Substitutions in a minibinder directed at the transcriptional regulator SarZ

A proline set within a helix, with leucines nearby and basic side chains around it, marks the site examined on SarZ, a bacterial helix-turn-helix transcriptional regulator. All structures and binding outcomes described here were computed, and none came from measurement.

Target sequence: MRLQEVKLKDHLCFSLYSCSRAISRMYRPLMEKLGITYPQYLVLMVLWEQGESSVKELGESLDLDTGTLTPLLKRMEANELIKRERLKQDERVVMIKLTDKGEALKQDAMCIPESFLSASAMDMNQLQQLNETIKKLSEQVNHYSSTN

Starting sequence of the 84-residue binder: GEPFAAVYERLRERYREFARELGPKYEAAYEDFARDVAENDDGDLSEEELLRRLLAWFYAYGDGDEEYEEARDSAYYYFYLEDQ

Predicted complex (target, then binder):
């Protein structure tokens, strides 16, 4: 398909934009039920996998700068989902750890991937292949932006 | 340029009013922004840095990138493109 002949329905960038918005709308009632926001859920996903993380490492995992991430983490700490602790041996490093409340949400959050899988009407192999394709596209676009 | 206290005093009521018009969650985000500035920053923050920090608190209260982007775009329209 030649780019100059691409119709809106065949425009990949618009399709990705529309899909992201649709998924966000589907997630909103699920996030409300859990009493968290979607950005908070992303932070929790990293911590459930890794146990703890520095603020710098969280930013790298989530593609967020620390200036944006710090208020998010302060709000999560105020809601007792995490604790922020400076390392004793290096007070410039701030570590993020789950509280019991934050850890306990992991089981309740299983409704999110279950709901997405059901709504997608795709099997796990299809979803895996799609995800790999999208990640490759993201890497190529990011590479182009860094060199131009 | 102007001292930080003068810049911040001129801007804080405008930021508060803007956040209030967006809704209760953004008004709460403004209150955290204001507390954070009062406790930790009395230096020479620019108007641009103050807005960036307000928007970071909006992100902390929002439901994701889409909602944040709408709030961010509205803020830029309100503070830089429309008569104040």
């Amino acid at each position: 398909m030649r780019l100059q002949e691409v119709k809106l329905k065949d425009h990949l960038c618009f399709s990705l934009y529309s899909c992201s918005r649709a998924i966000s709308r589907m997630y909103r009632p699920l996030m409300e039920k859990l009493g968290i926001t979607y950005p908070q859920y992303l932070v929790l996903m990293v911590l459930w996998e890794q146990g703890e993380s520095s603020v710098k490492e969280l930013g790298e995992s989530l593609d967020l700068d620390t200036g944006t991430l710090t208020p998010l983490l302060k709000r999560m700490e105020a809601n007792e989902l995490i604790k922020r602790e400076r390392l004793k041996q290096d007070e410039r490093v701030v570590m993020i750890k789950l509280t019991d409340k934050g850890e306990a949400l992991k089981q309740d959050a299983m409704c999110i991937p279950e709901s997405f899988l059901s709504a997608s009407a795709m099997d796990m192999n299809q979803l895996q292949q799609l995800n790999e394709t999208i990640k490759k596209l993201s890497e190529q676009v990011n590479h182009y932006s860094s060199t131009n | 340029g102007e001292p930080f206290a003068a810049v911040y005093e001129r801007l804080r009521e405008r930021y508060r009013e803007f956040a209030r018009e967006l809704g209760p969650k953004y008004e709460a985000a403004y209150e955290d922004f204001a507390r954070d500035v009062a406790e930790n920053d009395d230096g020479d923050l620019s108007e641009e840095e103050l807005l960036r920090r307000l928007l970071a608190w909006f992100y902390a209260y929002g439901d994701g990138d889409e909602e944040y982007e709408e709030a961010r775009d509205s803020a830029y329209y309100y503070f830089y493109l429309e008569d104040q």

In the starting model, the binder's third helix lay against that proline, target Pro71, and its neighbours. Binder Asp36, Asp63 and Glu66 formed salt bridges with target Lys74, Arg28 and Arg21, respectively. Each step was compared with the parent sequence, meaning the best design up to that point.

The first step, G62S, changed a binder glycine in the loop after helix 3 that grazed target Thr37 and Pro39. The variant was predicted to bind more avidly than the parent sequence and was carried forward. Ser62 made the same marginal contacts, so these did not explain the gain; serine may have steadied the flexible loop.

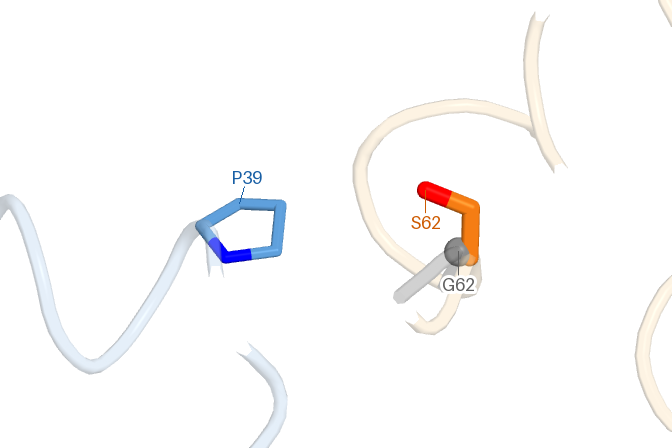
G62S beside target Pro39, with the old side chain in gray, the new one in orange and target residues in blue. These views use one predicted model apiece and draw its polar contacts as dashes; the description keeps to bonds found in a majority of the models.

Step 2, A60E/S62V, replaced binder Ala60, which rested on target Pro71 and Leu72 from helix 3, and Ser62, which brushed target Thr37 and Pro39. The prediction placed the pair far below the parent sequence. No reliable binding mode emerged. A charge forced against nonpolar residues was a plausible cause, although this step could not separate the substitutions.

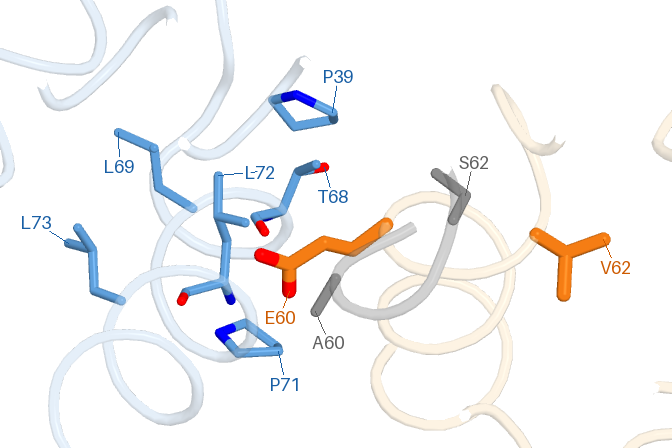
A60E/S62V laid onto the earlier design's pose, with target residues including Pro39, Pro71 and Leu72.

In step 3, Y59S removed a helix 3 tyrosine that lay against target Pro39, Leu64 and Thr68. In the model, this left the binder much worse at binding. The variant could not be placed with confidence, probably because serine was too short to cover the largely nonpolar surface spanned by the ring.

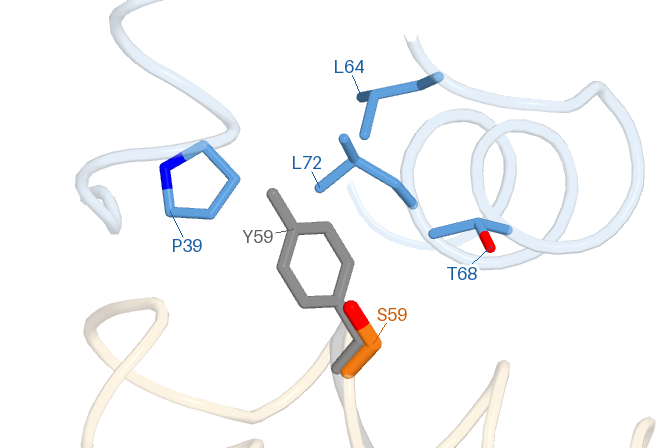
Y59S with target Pro39, Leu64, Thr68 and Leu72.

Step 4, W57F, exchanged the helix 3 tryptophan that contacted target Pro71 and Lys74. Much of the predicted affinity was lost. Binder Phe57 still met the proline but no longer reached the lysine, suggesting that the larger indole was needed to span both.

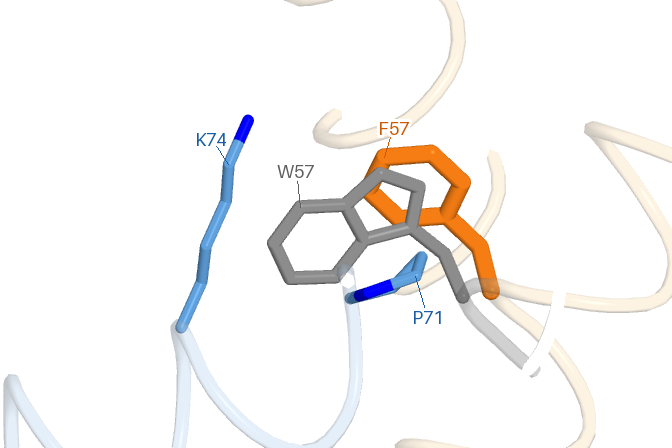
W57F with target Pro71 and Lys74.

Step 5, Y61I, altered the helix 3 tyrosine that leaned on target Arg75. Computed affinity turned out far lower, and the position of the binder became uncertain. A flat aromatic ring can lie along an arginine side chain, an arrangement that branched isoleucine presumably could not reproduce.

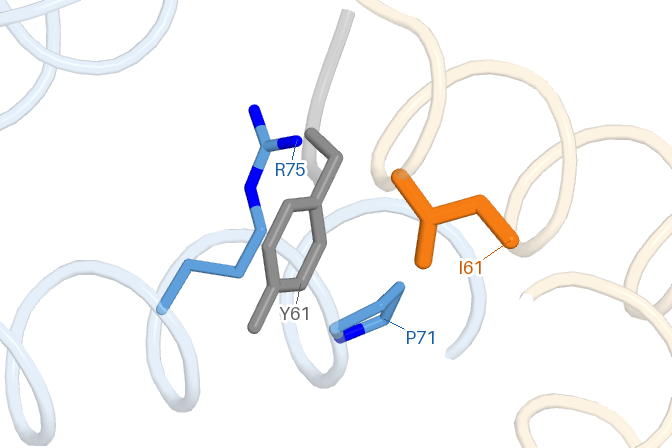
Y61I with target Pro71 and Arg75.

In step 6, S62P put proline in place of the loop serine bordering target Thr37 and Pro39. Predicted affinity went down sharply, and no dependable complex was obtained. Proline restricts the backbone and lacks an amide hydrogen, either of which could have disturbed the turn out of helix 3.

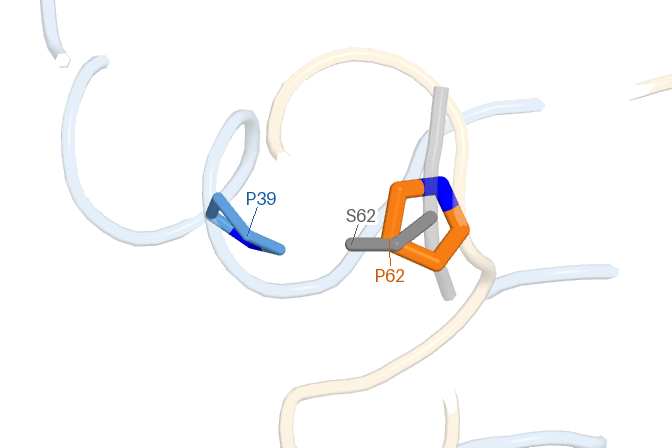
S62P beside target Pro39.

Step 7, A60L, enlarged the binder alanine facing target Pro71 and Leu72. This variant was expected to bind far less avidly than the parent sequence and had no well-defined placement. Since leucine is chemically suited to those nonpolar neighbours, lack of room was the likelier problem.

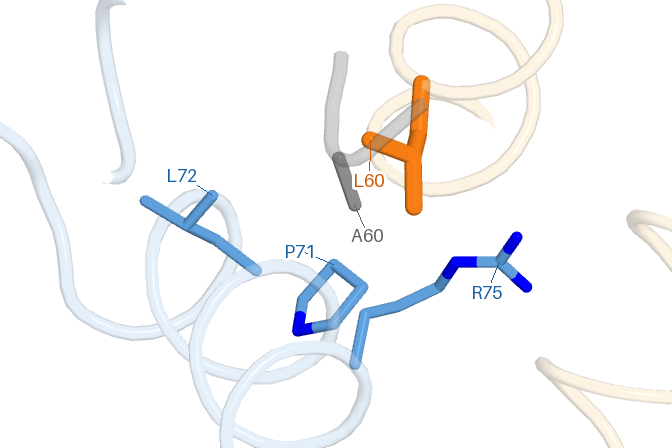
A60L with target Pro71, Leu72 and Arg75.

Step 8, S62F, introduced an aromatic ring where binder Ser62 lightly touched target Thr37 and Pro39. The calculation ranked it far below the parent sequence and gave no trustworthy arrangement of the chains. Together with the proline result, this suggested that the turn needed a small residue with an ordinary backbone.

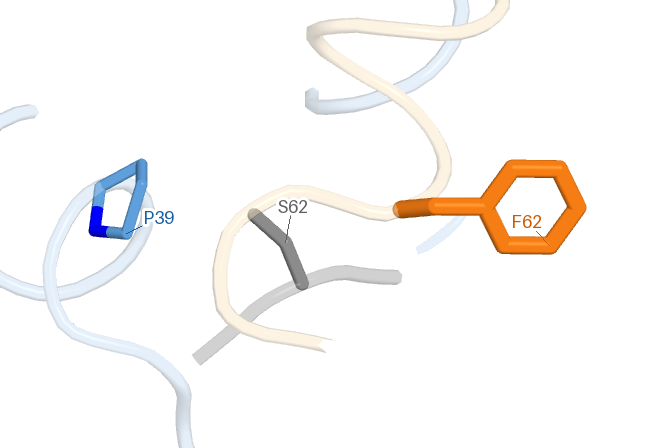
S62F beside target Pro39.

Step 9, G64D/E82A, changed binder Gly64, a loop residue that skimmed target Tyr38 and Pro39, and binder Glu82, which had no persistent target contact. The modelled binder appeared better at binding, and both substitutions were retained. Binder Asp64 and Glu66 each gained a salt bridge to target Arg28, and the backbone of binder Asp63 hydrogen-bonded to that of target Tyr38. Binder Ala82 made no steady contact. Charge pairing around position 64 was thus a plausible explanation, but neither substitution was tested alone.

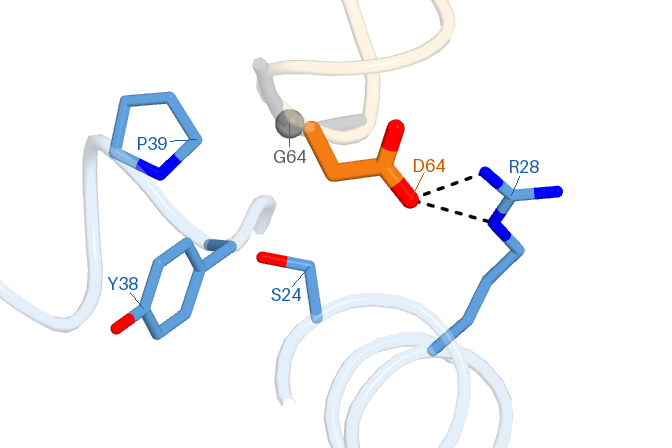
G64D with target Ser24, Arg28, Tyr38 and Pro39.

In step 10, D64E lengthened the binder's acidic side chain paired with target Arg28. Predicted affinity was lost as a result. Glu64 kept the salt bridge, and binder Asp63 also paired with the arginine, but binder Glu66 ceased to do so. The extra methylene may have shifted the acidic cluster into a less favourable arrangement.

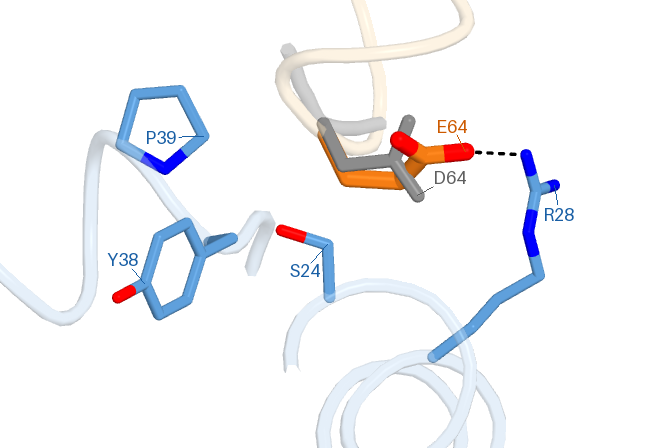
D64E with target Ser24, Arg28, Tyr38 and Pro39.

Step 11, D64L, replaced the same partner of target Arg28 with a nonpolar residue. Modelled affinity turned out lower. Binder Leu64 settled against target Ser24 and Arg28, and binder Asp65 against target Tyr38, while binder Glu66 again lost its bridge to the arginine. The added packing apparently did not compensate for the missing charge pairs.

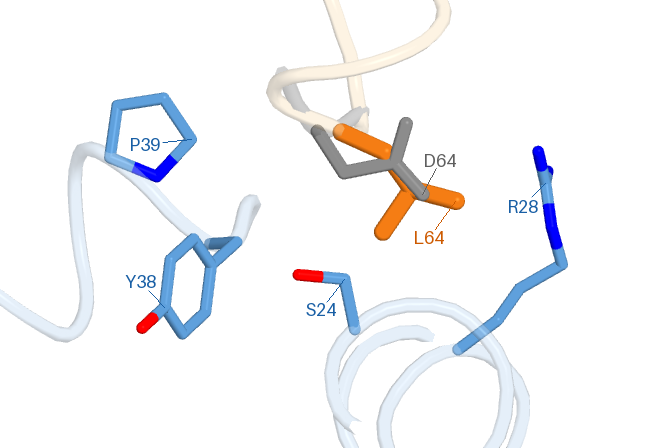
D64L with target Ser24, Arg28, Tyr38 and Pro39.

Step 12, E70Y, changed a glutamate in binder helix 4 that had no lasting contact with the target. Predicted affinity stayed about the same, and the parent sequence was kept. The tyrosine also found no steady partner, which probably explained its lack of effect.

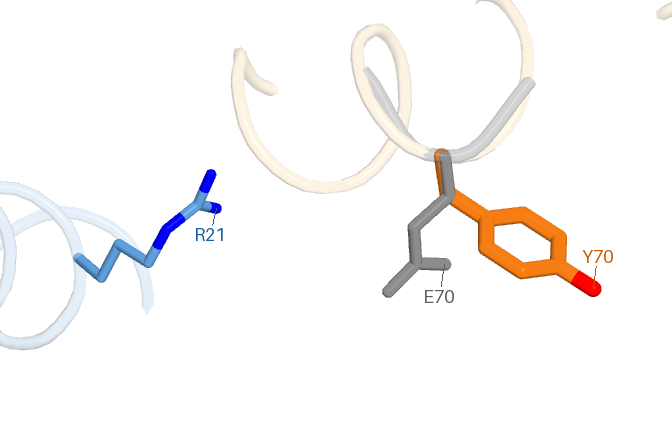
E70Y with target Arg21.

In step 13, E31D shortened a glutamate in binder helix 2 that lay away from the target. The variant was expected to bind about as avidly as the parent sequence and was not adopted. Aspartate preserved the charge and likewise stayed outside the interface.

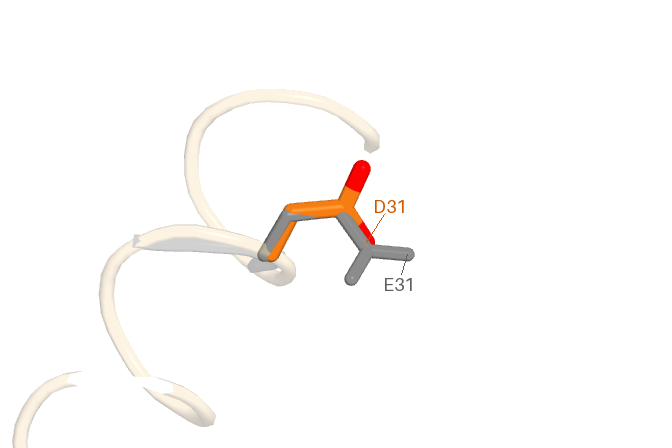
E31D, with no target residue close enough to be drawn.

Step 14, Y61Q, returned to the binder tyrosine lying against target Arg75. The prediction put it far below the parent sequence, even though Gln61 still touched the arginine. Contact alone thus seemed insufficient: with both isoleucine and glutamine faring poorly, the broad aromatic face was probably what mattered.

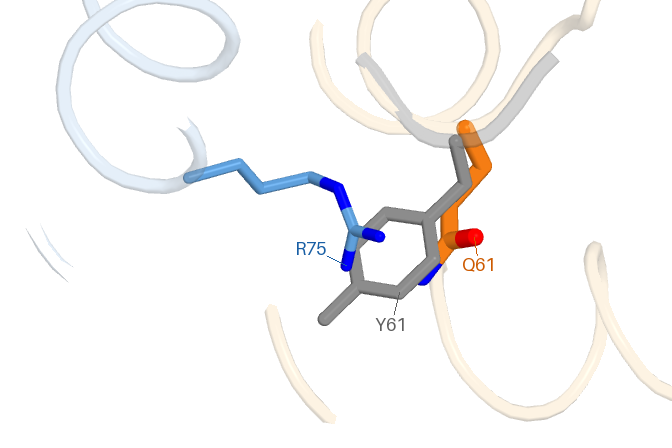
Y61Q with target Arg75.

Step 15, D63Q, replaced the binder's loop aspartate whose backbone was hydrogen-bonded to that of target Tyr38. In the model, the binder became better at binding, and this variant became the parent sequence. Gln63 preserved the backbone bond, packed against target Arg28 and Thr37, and added a hydrogen bond to the backbone of target Ile36. The gain may have come from its longer reach and its amide, which can donate a hydrogen bond where a carboxylate cannot.

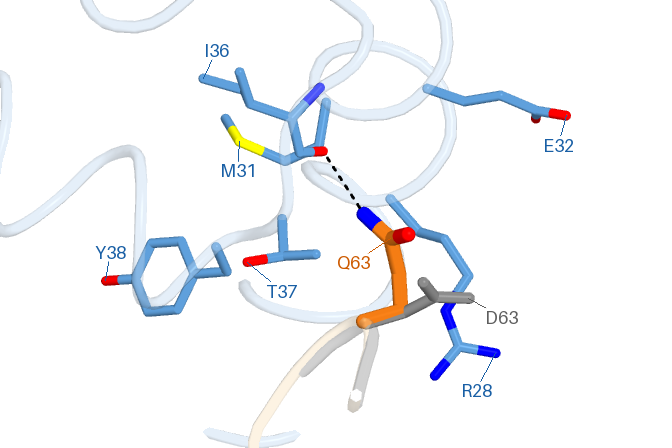
D63Q with target residues including Arg28, Ile36, Thr37 and Tyr38.

In step 16, A60E was made alone at the binder alanine seated on target Pro71 and Leu72. A large loss of predicted affinity followed, with no credible docked structure. Glutamate was therefore damaging without the accompanying valine of step 2, probably because it brought bulk and charge into a tight nonpolar space.

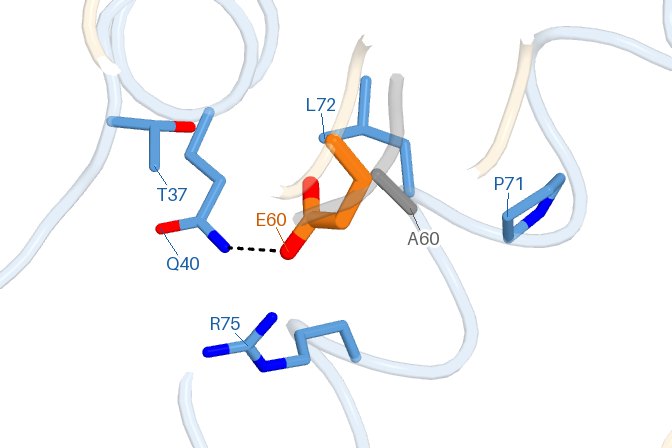
A60E with target Thr37, Gln40, Pro71, Leu72 and Arg75.

Step 17, Y59A, truncated the binder tyrosine covering target Pro39, Leu64 and Thr68. Computed affinity proved far lower. Ala59 had no stable target contact, and neighbouring binder Ala60 lost its packing against target Leu72. Consistent with the serine result, the ring seemed necessary to fill this surface, and it may also have helped seat the helix.

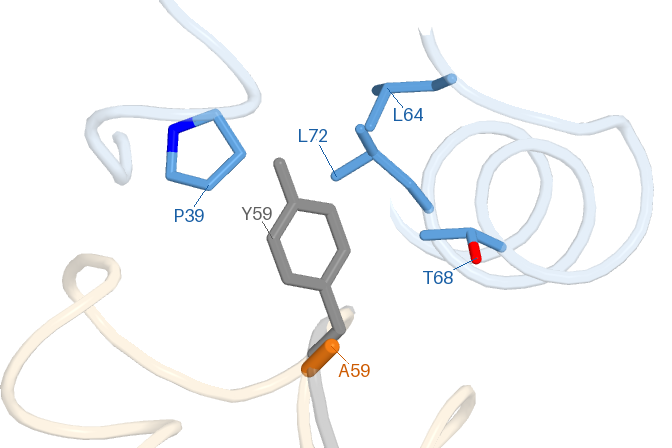
Y59A with target Pro39, Leu64, Thr68 and Leu72.

Step 18, A60V, placed a branched side chain where binder Ala60 met target Pro71 and Leu72. Predicted affinity fell steeply. Val60 kept those contacts and also reached target Arg75, but binder Tyr59 parted from target Leu64. Even this modest enlargement may have pushed the helix outward, in keeping with the leucine and glutamate results.

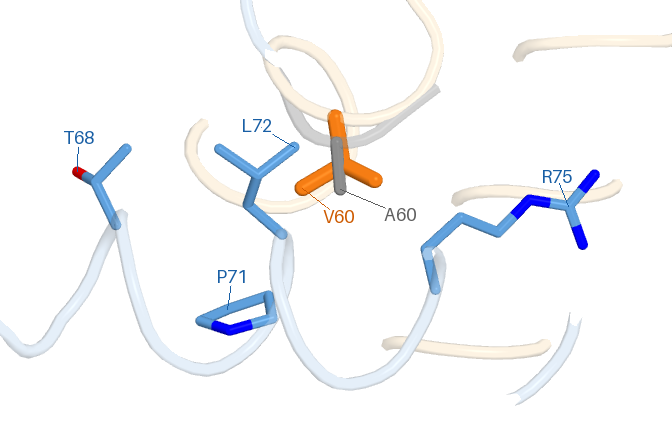
A60V with target Thr68, Pro71, Leu72 and Arg75.

The best design overall was that of step 15, carrying G62S/D63Q/G64D/E82A. It was predicted to bind far better than the starting design, and its interface was modelled with confidence.

Final sequence: GEPFAAVYERLRERYREFARELGPKYEAAYEDFARDVAENDDGDLSEEELLRRLLAWFYAYSQDDEEYEEARDSAYYYFYLADQ

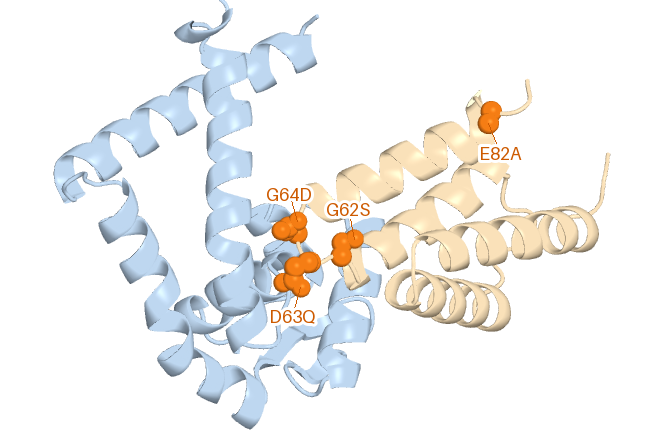
The final complex, with the target in pale blue, the binder in pale orange and side chains that differ from the start as orange spheres.

Against SarZ, the predictions favoured a helix fitted closely to target Pro71, with large aromatic residues surrounding a very small one. On the binder, these were Trp57 across target Pro71 and Lys74, Tyr59 over target Pro39, Leu64 and Thr68, Tyr61 along target Arg75, and Ala60 against target Pro71 and Leu72. In the binder's following loop, they favoured a small serine at position 62, a glutamine at 63 bonding to the target backbone, and a short acidic residue at 64 paired with target Arg28. Binder Ala56 also touched target Pro71, while salt bridges joined binder Asp36 to target Lys74 and binder Glu66 and Glu69 to target Arg21, although these positions were not varied.

The predictions argued most strongly against shrinking the binder's interface aromatics, enlarging Ala60, or placing proline or a bulky ring at position 62. Lengthening Asp64 or making it nonpolar carried a smaller predicted cost, and the substitutions at binder positions 31 and 70, outside the interface, made little difference.